Designing a minibinder against a nucleoside diphosphate kinase regulator

The starting design was a 63-residue minibinder with three helices, set against the nucleoside diphosphate kinase regulator from Aurantimonadaceae.

Target sequence: MSQNPANRLPKITVTEPDFESLSRIANASLDAFPDVAEELLRELDRARVVAERSAKPDVVRMNSVVSYRLDDGSERRVVLVYPAAADISQSRVSIMTPIGTALIGLKEGQSITWTNRTGKRQQLTVLAVQPPAADLS

Starting binder: SEETLRLIRKIAELDPLAGIYYYNYYADVIVGSTDREEDMRILLREVREALRELEREKRRRRQ

A model of the two together, with the target as the first chain:
């Protein structure tokens, strides 16, 4: 009998620089933003940490451009950024949001269900990932 | 909602980290909600409460 498979998410893969930056930000956010910060820390605690050049282009990383589909069939495109670079008018969405924490580490074609800030369960499917521009060469 | 962003800006003037927090949740509603109108209404209520609490806290500190 499996021990608790419904409550375990697949391991995310993060680059070493992102692991260090995300760990710092999540820890600094525990008092002000505990739900998202705790979830991100849980993911980081069990994450696979790789060298930056080993990162796969179809996996969501910091500064990736992500296209996805929501439950209602609508499609969205965002850049997953660190909090200081957030700017919704340019579709730059912080990692320190429920959707941002849900996106990190997903692969093209993968779906995930997450709980938004109002307690609603929502689902998205990743349609396409573009790595950060510096990694496109 | 322009009113929600306006209030988030006021929060940011009192507590920049709180401003970032609510701006990020505003963005989360825009990009992740399938019922934006309801979720924005809930967010607006929370932003109003947070601003009121911050204004009370600022007043206590200055006295």

The binder's second helix made most of the contact. Its Y23, Y26, A27 and I30 gathered around target I88, while V31 sat against target V78, V93 and I99. Binder N24 hydrogen-bonded to target S94, and D28 to the backbone of target I99. The third helix formed salt bridges with target R117 and K120. All structures and binding outcomes here were computed from models of the complex, not measured.

Round 1. The mutations were S33H and D39N. Binder S33, in a loop, had grazed target L70, R76 and Q122, while D39 had a hydrogen bond to target T118 and a salt bridge to K120. With both, the binder was predicted to grip the target worse, and they were dropped. H33 reached target N116 and T118 and made a backbone hydrogen bond to R76, but N39 only brushed T118. Binder E38 also lost its bridge to K120, so weaker charge pairing may have outweighed the new contacts.

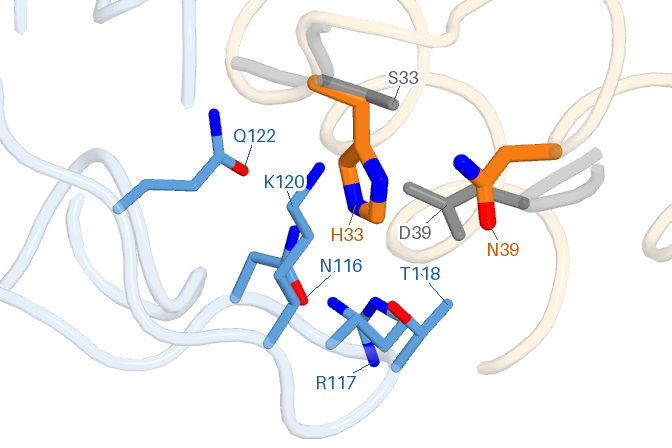
S33H and D39N near target N116, T118 and K120, with old side chains in gray, new ones in orange and target residues in blue. In every panel, a dashed line is a polar contact in that particular model; the description keeps to bonds found in a majority of the models.

Round 2. L43P replaced a third-helix leucine that had no lasting contact with the target. According to the model, it likely diminished binding, and it was set aside. The binder could not be placed reliably. Proline lacks the backbone NH that a helix needs, so it probably distorted this one.

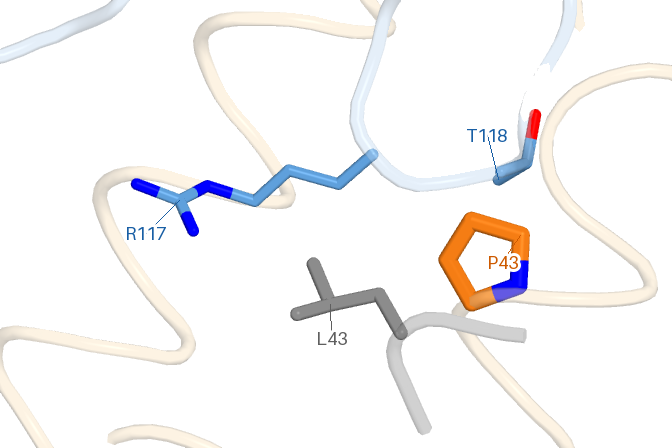
L43P with target R117 and T118.

Round 3. T34Y changed a binder loop residue that had rested against target L70 and D72. Carrying it, the binder was predicted to bind far worse than the best design so far, and it was discarded. No dependable binding arrangement emerged. The loop may have needed threonine's particular shape, with little room for an aromatic ring.

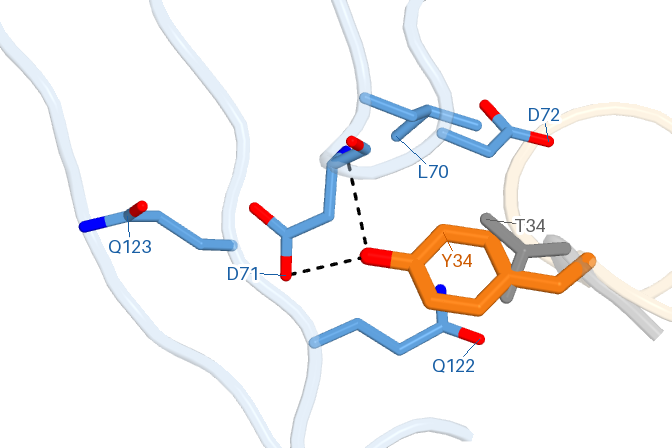
T34Y beside target L70, D71 and D72.

Round 4. N24D, V31Q and L43T came together. Binder N24 had engaged target S94 and T97, V31 had lain against target V78, V93 and I99, and L43 had made no regular contact. Predicted binding fell sharply, and none was kept. The model gave no trustworthy complex. A polar amide in the hydrophobic patch was a plausible cause, though the three effects could not be separated.

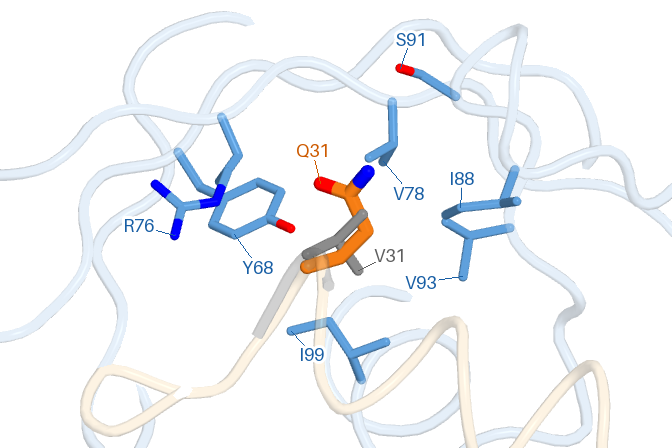
V31Q among target Y68, V78, V93 and I99.

Round 5. The mutations were Y21V, V31E and R36Y. Binder Y21 had leaned on target F33, V31 had occupied the hydrophobic patch, and R36 had stood near the like-charged target R76. Carrying these, the binder formed a much weaker predicted interaction than the best design so far, and they were dropped. Its position became uncertain. Burying a carboxylate at position 31 would be costly, and losing the ring at 21 may have added to the damage.

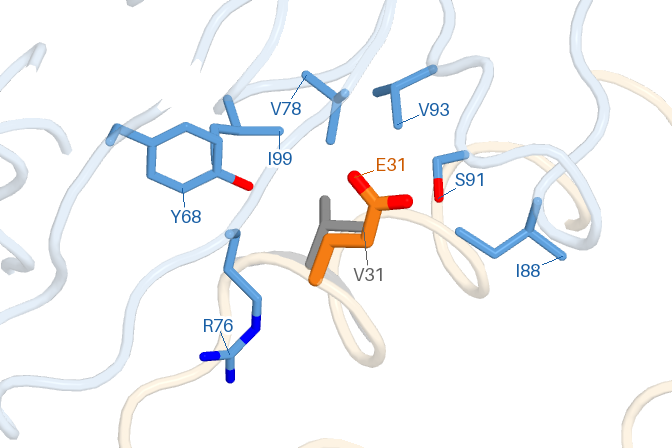
V31E laid onto the earlier design's pose, with target V78, V93 and I99.

Round 6. N24T and G32V both altered the second helix. Binder N24 had hydrogen-bonded to target S94, and G32 had lightly touched target L70, I99, W114 and Q122. With the pair, the modelled complex seemed far more loosely bound, and neither was retained. No convincing placement was found. Valine may have crowded a gap suited to glycine, or threonine may have been too short to replace asparagine.

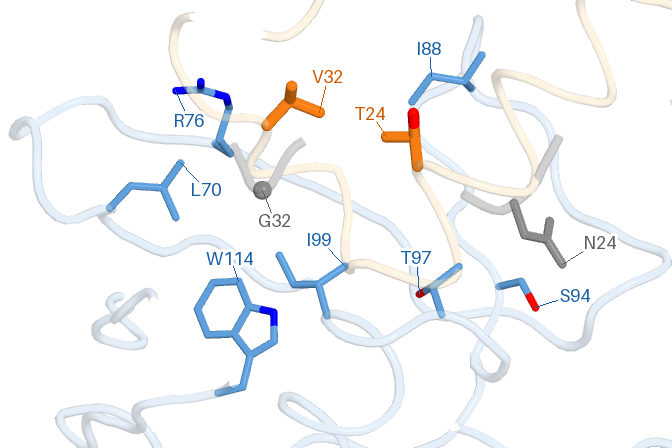
G32V and N24T laid onto the earlier design's pose, near target L70, S94, T97, I99 and W114.

Round 7. Y23L replaced a binder tyrosine that had lain along target A86, D87 and I88 and hydrogen-bonded to the I88 backbone. With leucine, the binder was predicted to grip worse, so tyrosine stayed. L23 made no sustained contact. Binder D28 gained a salt bridge to target R117 but lost its hydrogen bond to I99, and the third helix lost polar contacts too. Tyrosine's reach and hydroxyl probably helped hold the binder in register.

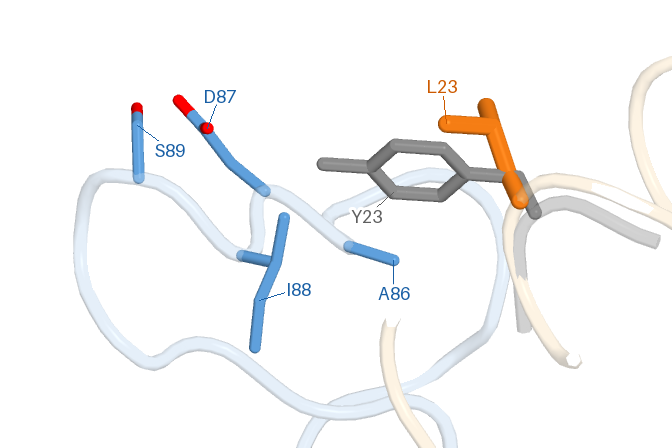
Y23L beside target A86, D87, I88 and S89.

Round 8. L17N changed a second-helix residue that had only skimmed target F33. From what the model said, it likely enhanced binding, and it was carried forward. N17 lightly touched target A32 and F33. Binder Y25 gained contact with target T118 and S33 a backbone hydrogen bond to R76, while contacts with target D87 and T97 were lost. A polar residue may have suited this edge better, but the contacts offered no clear explanation.

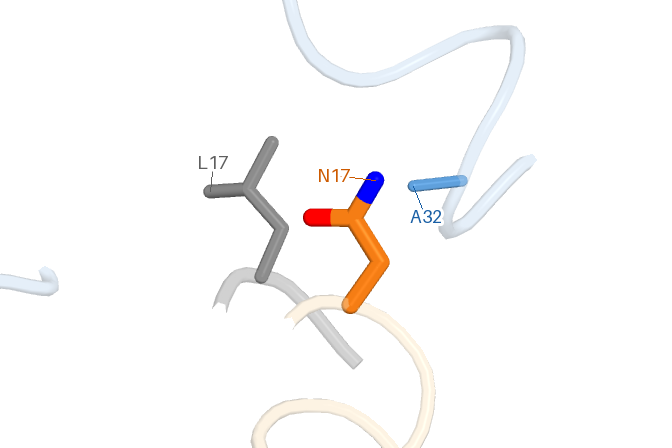
L17N near target A32.

Round 9. Y21E, A27M and T34G were combined. Binder Y21 had contacted target F33, A27 had sat against target I88, and T34 against target L70 and D72. Carrying them, the binder was expected to bind far worse than the best design so far, and all were discarded. The model could not settle on a complex. Methionine may have overfilled alanine's space, while the other mutations removed useful packing surfaces, but no single cause was isolated.

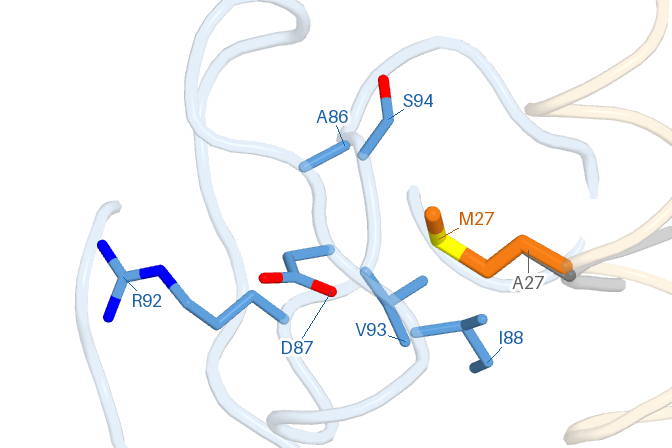
A27M near target I88, V93 and S94.

Round 10. The mutations were I20L, N24D and D39S. Binder I20 had rested on target F33, N24 on target T97, and D39 had touched target T118 and paired with K120. Predicted binding moved steeply downward, and the set was dropped. The binder had no reliable placement. Aspartate lacks asparagine's side-chain hydrogen-bond donor and serine cannot form a salt bridge, so either could have contributed.

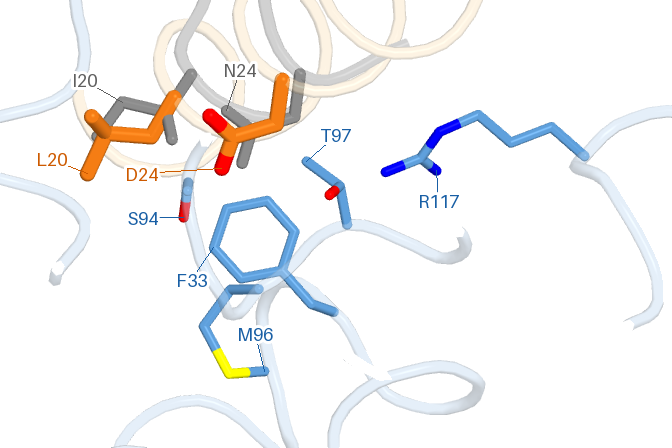
N24D and I20L with target F33, S94, M96 and T97.

Round 11. K10E and Y25W came together. Binder K10, in the first helix, had no persistent target contact, while Y25 had lain against target R117 and T118. Carrying both, the binder formed a stronger predicted interaction than the best design so far, and both were kept. W25 had the same partners, and E10 stayed off the interface. The larger ring may have covered the arginine better, although an indirect effect of the charge reversal could not be excluded.

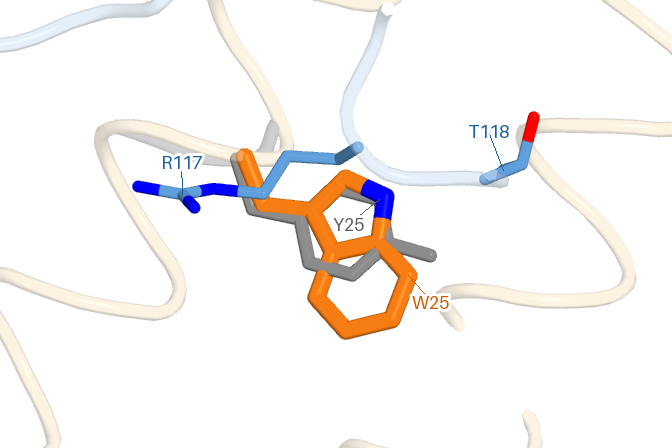
Y25W against target R117 and T118.

Round 12. I30V shortened a second-helix side chain that had rested against target I88. With it, the modelled complex seemed just as tightly bound, and the best design so far stood unchanged. V30 still touched I88, suggesting that isoleucine's extra carbon added little.

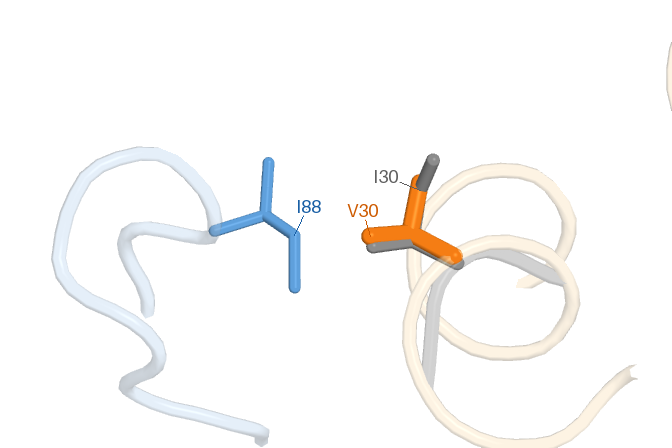
I30V beside target I88.

Round 13. E13A removed a first-helix carboxylate that had no regular contact with the target. With it, the binder was predicted to grip far worse, and glutamate stayed. A13 made no steady contact either. Binder N24 and D28 lost hydrogen bonds to the backbones of target M96 and I99, and N17 left target A32, although D28 gained a bridge to R117. E13 may have supported the binder's shape or charge balance, but the contacts did not show how.

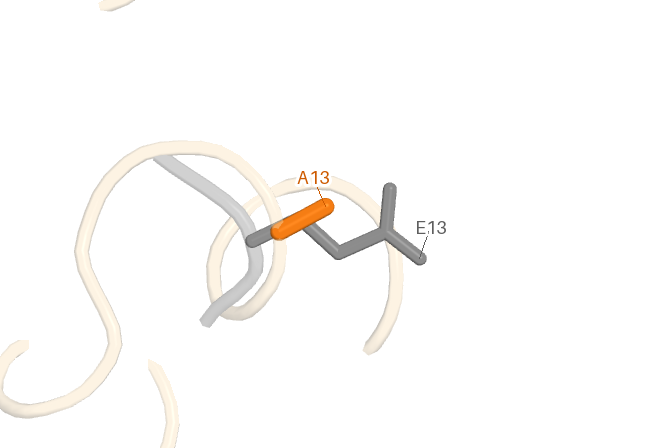
E13A, with no target residue close enough to be drawn.

Round 14. Y26M, I30V and V31M all lay in the second helix. Binder Y26 and I30 had touched target I88, and V31 had met target V78, V93 and I99. According to the model, the set likely enhanced binding, and all three were carried forward. M26 and V30 stayed on I88. M31 kept the backbone hydrogen bond to target Y68 and traded I99 for S91, while binder G32 lost a backbone hydrogen bond to target Q122. Since I30V alone had been neutral, one or both flexible methionines probably improved the fit.

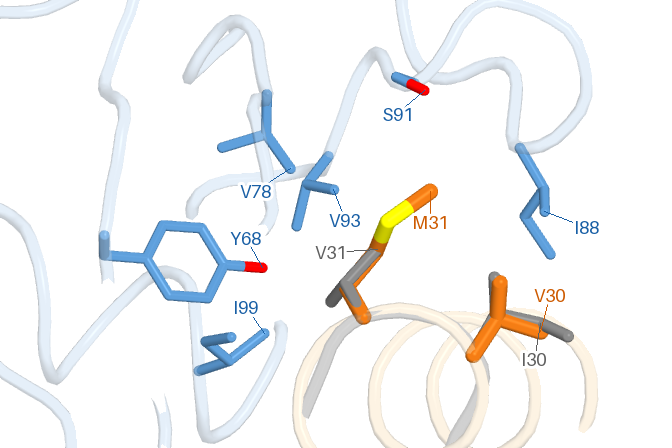
V31M and I30V with target Y68, V78, I88, S91 and V93.

Round 15. D35I, R36G and E38D altered the binder's loop and the start of its third helix. D35 and E38 had grazed target K120, and R36 had sat near target R76. Carrying these, the binder was predicted to bind far worse than the best design so far, and none was kept. No credible complex resulted. Losing an aspartate that could cap the helix, and introducing glycine beside it, may have destabilized this corner despite removing a charge repulsion.

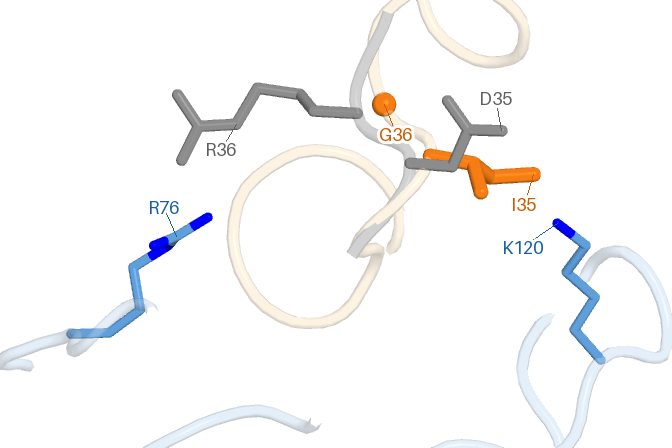
D35I and R36G near target R76 and K120.

Round 16. R62G changed the binder's next-to-last residue, which had no lasting target contact. Predicted binding showed no real movement, and the mutation was not adopted. G62 also stayed clear of the target, although binder D28 gained a hydrogen bond to target W114. A helix end away from the interface probably tolerated glycine easily.

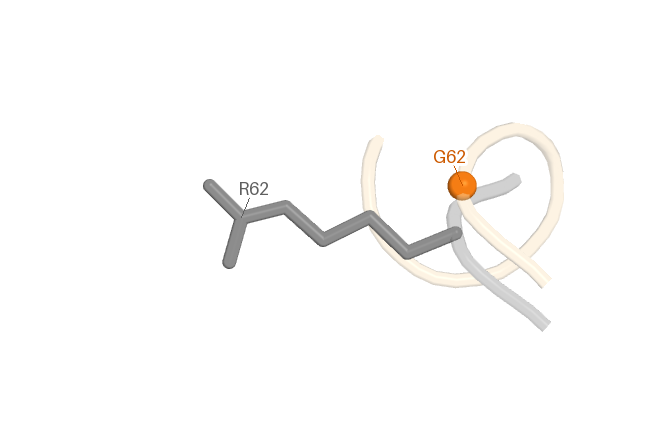
R62G, with no target residue near enough to be shown.

Round 17. The mutations were D28Q, V30P and M31A. Binder D28 had contacted target P98 and hydrogen-bonded to the I99 backbone, V30 had touched target I88, and M31 had reached target V78, S91 and V93. Carrying them, the binder formed a far weaker predicted interaction than the best design so far, and they were discarded. Its placement was unresolved. Proline could have bent the main binding helix, alanine left the hydrophobic patch uncovered, or glutamine lost the backbone hydrogen bond.

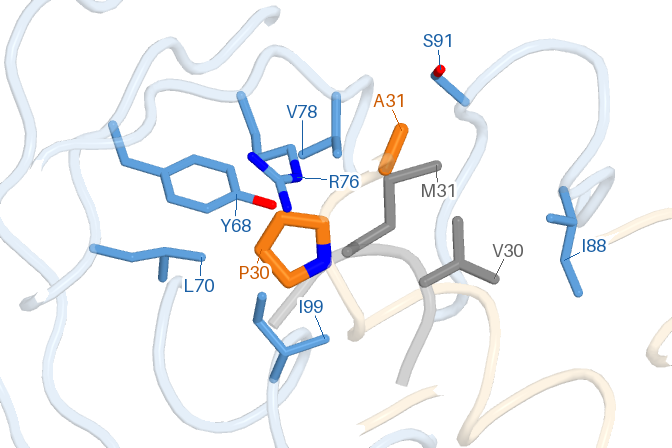
M31A and V30P laid onto the earlier design's pose, with target V78, I88, S91 and I99.

Round 18. V30Q, G32Q and D39T were combined. Binder V30 had rested on target I88, G32 had brushed target L70, I99, W114 and Q122, and D39 had paired with target K120. With these, the modelled complex seemed much more loosely bound, and they were dropped. The model again found no dependable arrangement. Crowding at 32 would fit round 6, but a polar residue against I88 and the missing charge at 39 were also plausible causes.

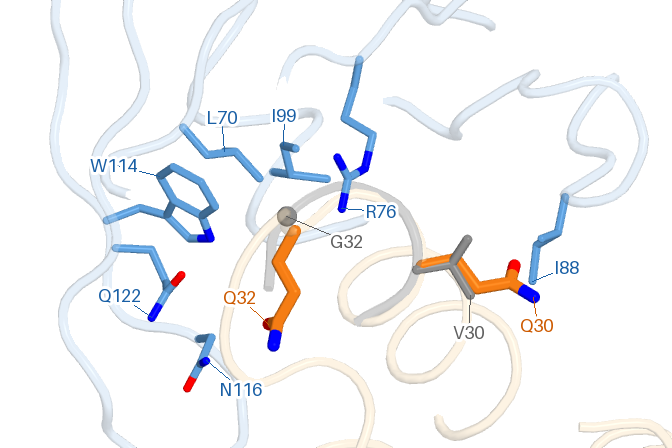
G32Q and V30Q laid onto the earlier design's pose, near target L70, I88, I99 and W114.

Round 19. R48K exchanged basic residues at a third-helix position without regular target contact. With it, the binder was predicted to grip about the same, and the best design so far remained in place. K48 also stayed off the interface, and keeping the charge probably left little to change.

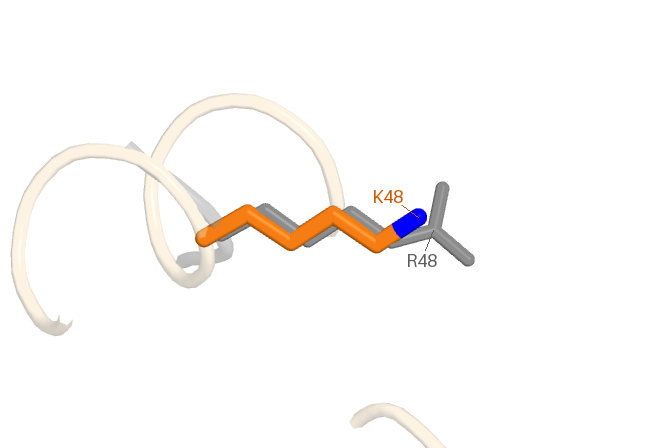
R48K, with no target residue within drawing distance.

The best design overall came from round 14 and carried K10E, L17N, Y25W, Y26M, I30V and V31M. It was predicted to bind far better than the starting design, with a confidently modelled interface.

Final binder: SEETLRLIREIAELDPNAGIYYYNWMADVVMGSTDREEDMRILLREVREALRELEREKRRRRQ

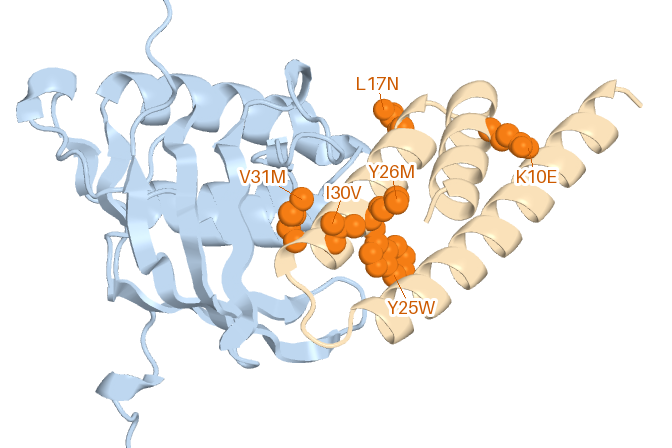
The whole final complex, with the target in pale blue, the binder in pale orange and side chains that differ from the start as orange spheres.

The predictions favored an intact second helix with a largely hydrophobic binding face. Around target I88, that meant tyrosine at binder position 23, alanine at 27, methionine at 26 and either valine or isoleucine at 30. Position 31 suited a hydrophobic side chain against target V78 and V93, with methionine in the best design. An aromatic residue at 25 covered target R117 and T118, and asparagine was preferred to leucine at 17, beside target A32 and F33. The best design also retained polar anchors: binder N24 and D28 to the backbones of target M96 and I99, and binder D39 to target K120.

Single mutations argued against removing binder Y23, enlarging T34 to tyrosine, putting proline at 43, or trimming E13 to alanine, even though the last two positions lay off the interface. Evidence from combined mutations was less certain, but the predictions also disfavored polar residues at 30 and 31, larger side chains in place of G32, replacement of N24, and loss of the negative charge at 39.